# Antibody swaps against the Arabidopsis protein At5g54830

The surface in question is made mostly of loops, bordered by short stretches of helix and strand, and mixes polar groups with leucine and proline side chains. It belongs to the cytochrome b561, DM13 and DOMON domain-containing protein At5g54830 of Arabidopsis thaliana. All structures and outcomes here are model predictions, and none comes from an experiment.

Target segment: SSLIGHESEFKMLQHQLRGVFTVVDDCSFRVSRFDMLSGSEVHWWGAMSSDFDNMTNDGFVISDQKLNQTFKNSSFIVRLLGNVTWDKLGVVSVWDLPTASDFGHVLLS

Starting antibody Fv: VH: QVQLQQSGPRLVRPSQTLSLTCAISGDSVSSNSAAWSWIRQSPSRGLEWLGYTYYRSKWYNRYAVSVKSRITVNPDTSRNQFTLQLNSVTPEDTALYYCARGYRYWAFDYWGQGTLVTVSS VL: QSALTQPASVSGSPGQSITISCTGTSSDVGSYNYVSWYQQHPDKAPKVLLYYVSNQPSGVSSRFSGSKSGNTASLTISGLQAEDQADYHCSSYTSSQTLVFGGGTKLTVL

Predicted structure:
């Protein structure tokens, strides 16, 4: 994908979310210096745009890796689910399911 | 418009199970933007959140620590409702019980009418 | 004994502004913006006035406003009216992934 090497900082919206997002390859990204206060049921979330209705109604889980803890200055690789490709994503969000809440996101386009 | 209609017994004996039902109209218990809660109110403790259930590809639950060992909240998609079961009740469980819809940012925007449950012999 | 501390009662005259406080800890109000306020008239279910600290649902008067500083959230009612006489409750999300409520505040309009 032409997105490989893309790097940006998460837009912080809540839960003190911070970090750097880097596309590593066609099926994974890295987060670096990642901070987040725990939420209710938090997932790596994808959508075509950051519009609330789009994220809520048309968004989807992009990785099985769980975010059900507090993170401080953490770095790790996140692997995309097998049916997820970068061309289907305009936004990657840290998303809390029960509240339909965006903790923060990066824009890919 | 969303409406929540509660039903269930108003008197329960100590050590028995309190069971309440909340029927939903105007929304789905499996809505991808809502979580469905039970909340109770008593003069001594005020409002107390007990737990919720919600659906996002599968069913999830979370319960307040104070009741976690005794509580179950179950959805019923065929009847579009959800239930509270609270086991091994004591007189301390006497309260006005509400069901409520949790929406964006944990706003409880719709509430049932309330069911006063007395636990006594 | 509630997890969030509210004054037991407040009072004001018609036309005045009043503020109700809701004090928690760094594990709830201090860390999360999932703070809501509810109005409850006698024998009625609570009704949401504000969520996410300061957001107003459709149909709620702009006389109700909210703010947060440190571990304390505040509800302000401006232009007090007789029908504002009610109980007011705050709530917050917690780091234990639960929800807690304040003890409630009885507002009397004199």
């Amino acid at each position: 994908s032409s997105l490989i090497g893309h790097e940006s900082e998460f837009k912080m919206l809540q839960h003190q979310l911070r970090g750097v997002f880097t596309v590593v390859d066609d099926c994974s990204f890295r987060v670096s210096r990642f901070d987040m206060l725990s939420g209710s049921e938090v997932h790596w979330w994808g959508a075509m745009s950051s519009d609330f209705d789009n994220m809520t109604n048309d968004g989807f889980v992009i990785s099985d890796q769980k975010l059900n803890q507090t993170f401080k200055n953490s770095s790790f690789i996140v692997r995309l689910l097998g049916n997820v490709t970068w061309d289907k994503l305009g936004v990657v969000s840290v998303w809390d399911l029960p509240t339909a809440s965006d903790f923060g996101h990066v824009l890919l386009s | 418009q969303v409406q929540l209609q509660q039903s269930g017994p108003r008197l329960v004996r100590p050590s028995q199970t309190l069971s309440l039902t909340c029927a939903i109209s105007g929304d789905s218990v499996s809505s991808n933007s809502a979580a469905w809660s039970w909340i109770r109110q008593s003069p001594s403790r005020g409002l107390e959140w007990l737990g919720y259930t919600y659906y996002r590809s599968k069913w999830y639950n979370r319960y307040a620590v104070s009741v976690k060992s005794r509580i179950t909240v179950n959805p019923d998609t065929s009847r579009n409702q959800f239930t509270l079961q609270l086991n091994s009740v004591t007189p301390e469980d006497t309260a006005l019980y509400y069901c409520a819809r949790g929406y964006r940012y944990w706003a409880f925007d719709y509430w049932g009418q309330g069911t006063l449950v007395t636990v006594s012999s | 004994q509630s997890a969030l501390t509210q004054p037991a009662s407040v009072s004001g005259s018609p036309g005045q502004s009043i503020t109700i406080s809701c004090t928690g800890t760094s594990s709830d109000v201090g860390s999360y913006n999932y703070v809501s306020w509810y109005q409850q008239h006698p024998d009625k279910a609570p009704k949401v006035l504000l969520y996410y600290v300061s957001n107003q649902p459709s149909g709620v008067s702009s006389r109700f406003s909210g703010s947060k500083s440190g571990n304390t959230a505040s509800l302000t009612i401006s232009g007090l009216q007789a029908e504002d006489q009610a109980d007011y409750h705050c709530s917050s999300y917690t780091s234990s992934q639960t929800l807690v409520f304040g003890g409630g505040t009885k507002l009397t309009v004199l």

Numbering is sequential along each chain and follows no antibody scheme. Each step modifies the running best, initially the starting design, which has no reliable pose on the target.

## Step 1: light Q97N

This swap shortens an amide side chain in CDR-L3, where no contacts can yet be assigned. Variant light Q97N, modelled against the target, shows no change in affinity. The pose remains uncertain, and the swap is dropped.

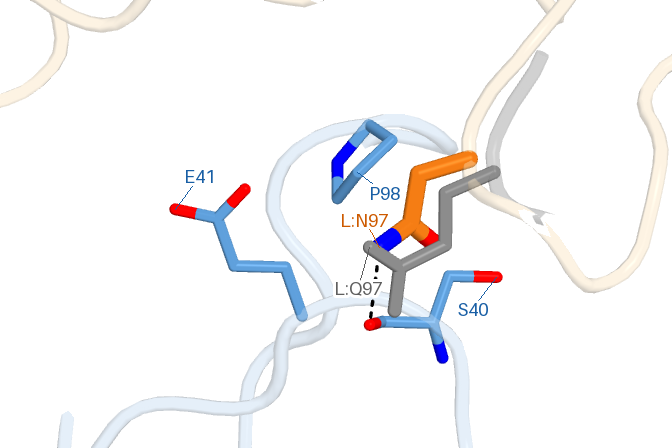
Light Q97N near target S40, E41 and P98, with the old binder laid onto the new pose, the old side chain gray, the new one orange and target residues blue. Only one of the repeated predictions is pictured each time, with dashes for its possible hydrogen bonds; the text goes by what most predictions agree on, which may be fewer bonds.

## Step 2: light S31D and Q97N

The same shortening comes with a negative charge in CDR-L1, and neither old residue has known partners. The variant's affinity is estimated to be as poor as that of the running best. No dependable pose emerges, and neither swap is kept.

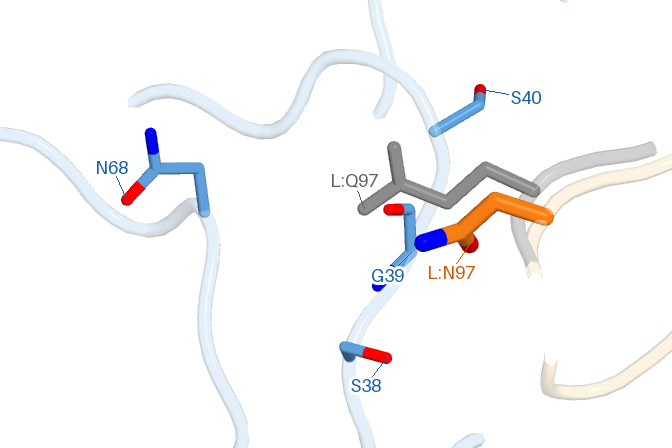
Light Q97N with target S38, G39, S40 and N68.

## Step 3: light S31F

Light S31, still without assignable contacts, becomes a large aromatic residue. This binder is expected to bind as weakly as the running best. The added hydrophobic surface settles no pose, so the starting design stays.

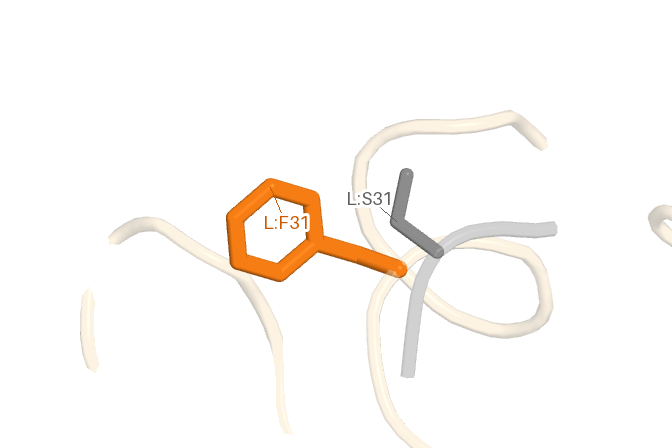
Light S31F, with the old binder laid onto the new pose and no target residue close enough to draw.

## Step 4: heavy S37N and R62D

A CDR-H1 serine becomes an amide, and a framework charge turns from positive to negative. The old residues have no defined contacts. Here the pair raises predicted binding greatly and becomes the running best.

The antibody now has a defined pose, yet neither heavy N37 nor D62 steadily touches the target, so their contacts do not explain the gain. An effect on loop shape or overall charge is possible, and neither swap can be credited alone.

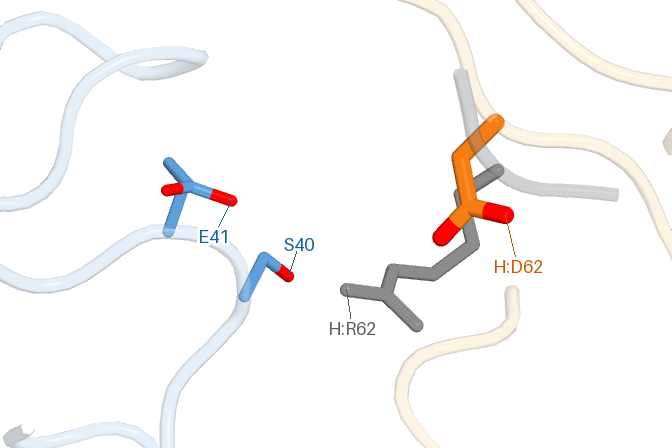
Heavy R62D with target S40 and E41.

## Step 5: heavy Y103T, light S31D and L99W

Heavy Y103 in CDR-H3 and light L99 in CDR-L3 have no steady target partners, while light S31 grazes target Q16 and L37. Modelled against the target, the variant shows a large loss in affinity and is dropped.

The pose is no longer reliable. A bulky tryptophan may disturb the packing that supports the loops, although this step cannot separate the three swaps.

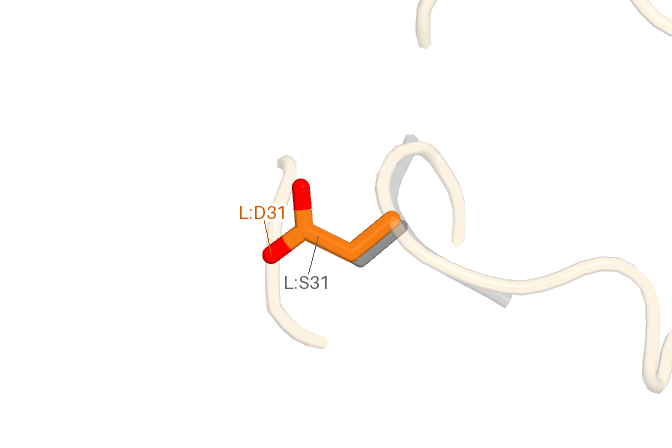
Light S31D, with the old binder overlaid on the new pose and no target residue within drawing range.

## Step 6: heavy Y54V, light Y34L and Y52Q

Heavy Y54 in CDR-H2 rests against target L97 and P98. Light Y34 in CDR-L1 hydrogen-bonds to target Q14 and H15, and light Y52 in CDR-L2 brushes target L13 and Q14. The variant's affinity is estimated to be lower than that of the running best, which stays.

Heavy V54 reaches only target P98. Light L34 lies against target Q14 without hydrogen bonding, and light Q52 only skims it. Bonds to target N57, S38 and S40 also vanish. Heavy Y105 gains bonds to target S101 and D102, apparently too little to offset the lost ring packing and polar contacts.

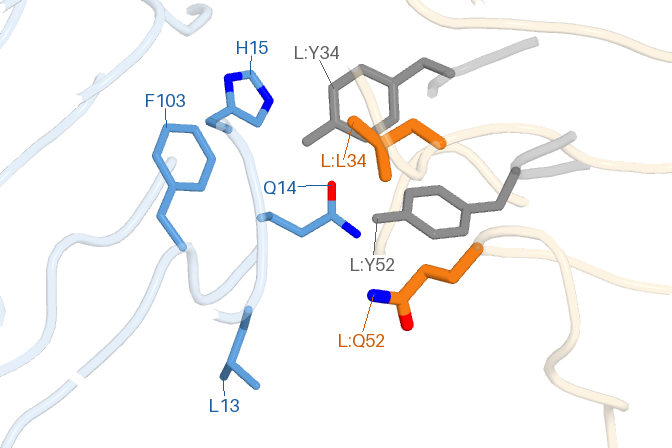
Light Y34L and Y52Q with target L13, Q14, H15 and F103.

## Step 7: heavy R56L, Y105N and W106I

Heavy R56 in CDR-H2 hydrogen-bonds to the backbone of target L97 and P98. In CDR-H3, heavy Y105 leans on target Q14 and heavy W106 on target T99. This binder is expected to bind far less avidly than the running best and is discarded.

No dependable pose remains. Leucine cannot replace arginine's side-chain hydrogen bonds, and isoleucine covers less surface than tryptophan, so the swaps plausibly loosen the same target loop from two sides.

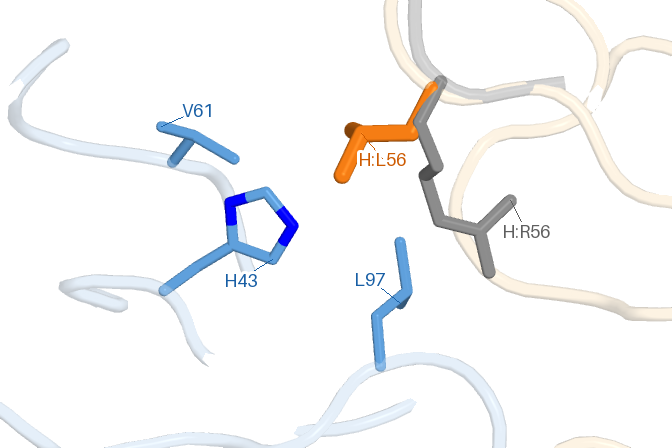
Heavy R56L with target H43, V61 and L97, the old binder laid onto the new pose.

## Step 8: heavy S31R and Y103T, light Q97N

Heavy S31 in CDR-H1 and heavy Y103 lack steady target contacts, while light Q97 hydrogen-bonds to target S38. Here the trio raises predicted binding slightly and is carried forward.

Light N97 bonds to the backbone of target G39 and sits against S40. Heavy R31 finds no lasting partner, and heavy T103 just reaches target T99. Its neighbor, heavy R104, gains hydrogen bonds to target T56, A100 and S101, perhaps because the smaller threonine lets CDR-H3 settle differently. Heavy Y103T also appears in step 5, so a losing group can contain a usable swap.

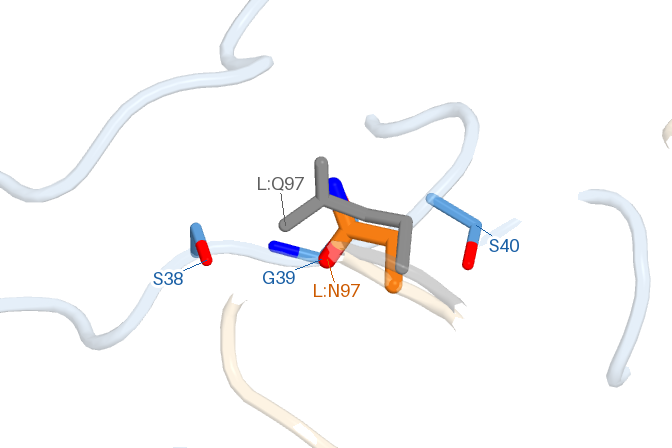
Light Q97N with target S38, G39 and S40.

## Step 9: heavy S33T, light Y52H

Heavy S33 in CDR-H1 lightly touches target T56 and A100, as light Y52 does target L13 and Q14. Modelled against the target, the variant shows a slight gain in affinity and becomes the running best.

Heavy T33 keeps the same faint contacts, and light H52 has no steady ones. Elsewhere, light N97 adds a bond to target S38 and packing against G39, while heavy R104 loses its bond to target T56. The benefit may be an indirect adjustment of the fit.

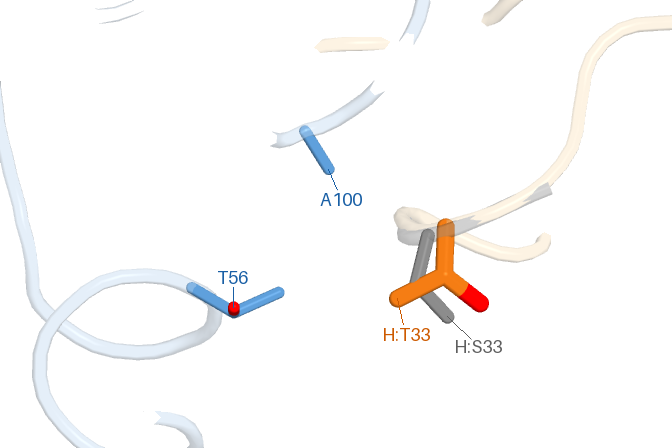
Heavy S33T with target T56 and A100.

## Step 10: heavy N32T, R104G and W106G, light N97Y

Heavy N32 hydrogen-bonds to target N57, and heavy R104 to the backbone of target A100. Heavy W106 covers target S40, P98 and T99, while light N97 engages target S38 through S40. The variant's affinity is estimated to be far lower than that of the running best, and it is dropped.

The pose becomes uncertain. Two glycines strip CDR-H3 of contacting side chains and probably make it more flexible, while tyrosine may crowd the target's S38 loop. Their separate effects are unknown.

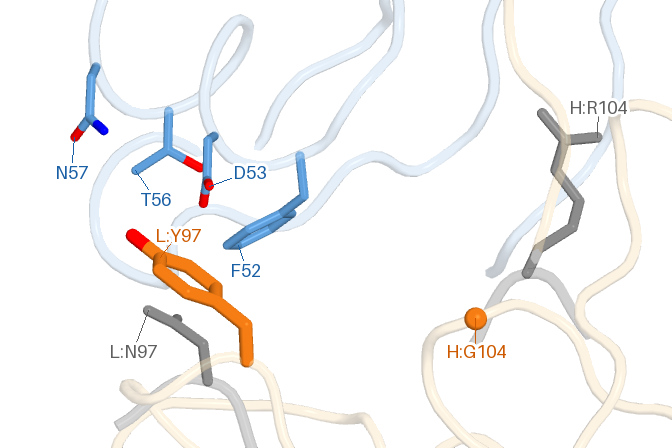
Light N97Y and heavy R104G with target F52, D53, T56 and N57, the old binder laid onto the new pose.

## Step 11: heavy N32S, light Y32I and Y93H

Heavy N32 bonds to target N57. Light Y32 in CDR-L1 lies against target H15 and L37 and bonds to S38, while light Y93 in CDR-L3 bonds to target S40. This binder is predicted to bind far less avidly than the running best and is set aside.

It has no reliable pose. Each tyrosine bonds to both the backbone and the side chain of a target serine, an arrangement that shorter replacements probably cannot reproduce. The heavy swap may contribute too.

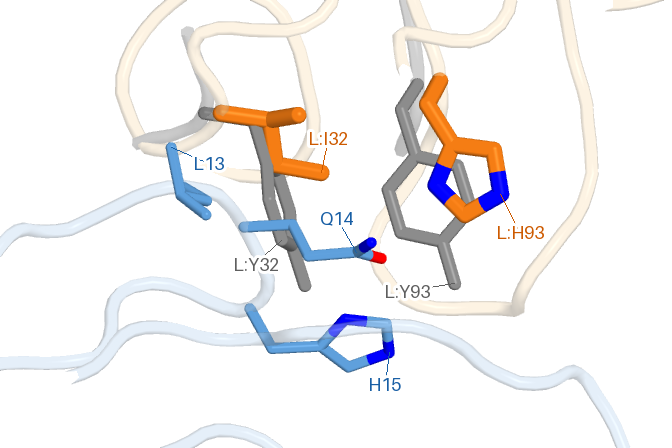
Light Y32I and Y93H with target L13, Q14 and H15, the old binder laid onto the new pose.

## Step 12: heavy A35V and Y105H, light S31N and N97S

Three old residues make only glancing contact: heavy A35 in CDR-H1 with target P98, heavy Y105 with target Q14, and light S31 with target Q16 and L37. Light N97 bonds to target S38 and G39. Here the set raises predicted binding, and all four swaps are kept.

Heavy V35 now presses against target P98 and light N31 against target L37, while heavy H105 has no steady partner. Light S97 gives up the bond to target S38 but keeps the G39 backbone bond and S40 packing. Heavy R56 and R104 add contacts with target P98 and T99 respectively, although heavy Y52 leaves P98. Slightly larger side chains filling small gaps could account for the gain.

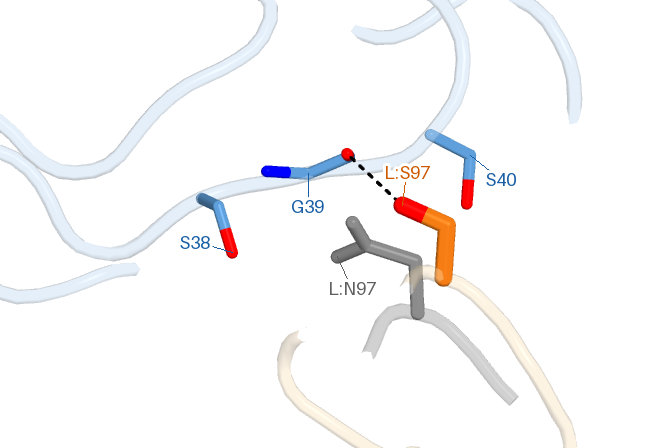
Light N97S with target S38, G39 and S40.

## Step 13: light N31D, H52Y and S97Q

Light N31 rests on target L37, light H52 has no steady contact, and light S97 engages target G39 and S40. Modelled against the target, the variant shows a slight loss in affinity and is not kept.

Light D31 still meets target L37 and light Y52 brushes target Q14, but light Q97 loses steady contact. Heavy R104 also loses a bond to target S101. Glutamine may be too long to fit this loop as serine and asparagine do, though the new charge could also matter.

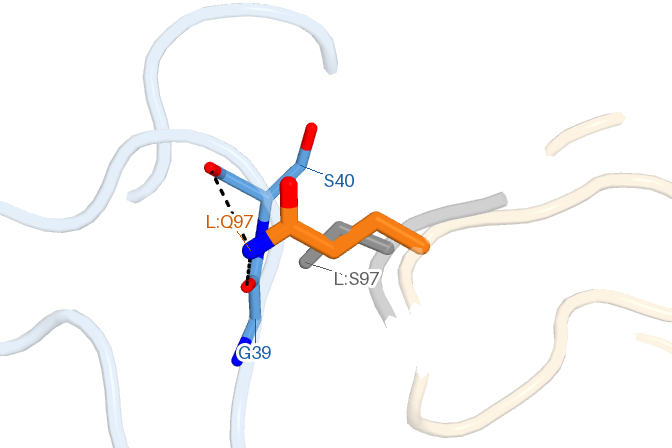
Light S97Q with target G39 and S40.

## Step 14: heavy Y60N

Heavy Y60 in CDR-H2 lies across target E41 and L97. The variant's affinity is estimated to be far lower than that of the running best, so tyrosine stays.

Heavy N60 scarcely reaches target E41. Heavy Y54 gains a bond to that residue, but heavy R56, heavy W106 and light Y93 lose contacts with target P98, S40 and G39 respectively. This isolated swap suggests that the ring bridges two target loops and steadies the surrounding interface.

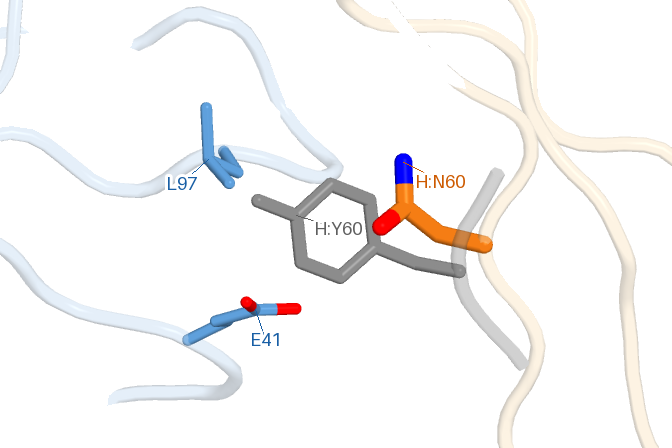
Heavy Y60N with target E41 and L97.

## The final design and what the target wants

The best design overall comes from step 12: VH: QVQLQQSGPRLVRPSQTLSLTCAISGDSVSRNTAVWNWIRQSPSRGLEWLGYTYYRSKWYNDYAVSVKSRITVNPDTSRNQFTLQLNSVTPEDTALYYCARGTRHWAFDYWGQGTLVTVSS VL: QSALTQPASVSGSPGQSITISCTGTSSDVGNYNYVSWYQQHPDKAPKVLLYHVSNQPSGVSSRFSGSKSGNTASLTISGLQAEDQADYHCSSYTSSSTLVFGGGTKLTVL

It carries heavy S31R, S33T, A35V, S37N, R62D, Y103T and Y105H, with light S31N, Y52H and Q97S. Its interface is confidently modelled, and its predicted binding is far better than at the start.

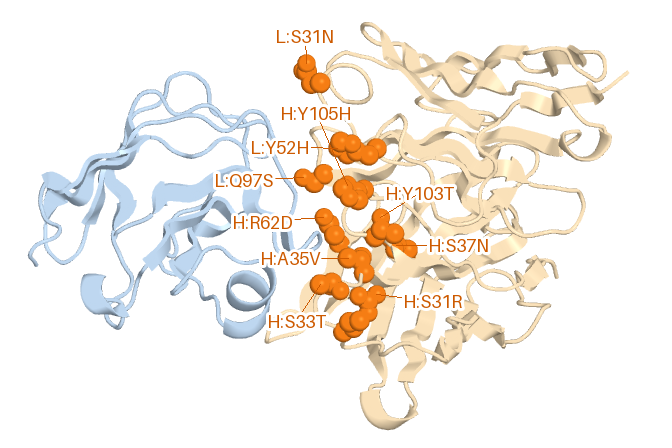
The whole final complex, with the target pale blue, the binder pale orange and side chains that differ from the start as orange spheres.

The predictions favor a heavy chain that surrounds target L97 through S101. Aromatic heavy Y54, Y60 and W106 and compact V35 supply packing, while the long donors R56 and R104 bond to the target backbone. At the helical edge, heavy N32 bonds to target N57 and heavy T33 meets target F52. Heavy N37 and D62 are favored as a pair despite lacking direct contacts.

On the light chain, the predictions favor tyrosines at 32, 34 and 93, combining ring packing with hydrogen bonds around target Q14, H15 and L37 through S40. Light N31 and a short polar residue at light 97 complete that side.

They disfavor shrinking the contacting aromatics or removing the arginines' hydrogen bonds. That evidence is cleanest for heavy Y60, since the others change only in groups. Once a pose exists, the predicted gains come from sets of swaps that preserve these anchors and adjust the residues around them.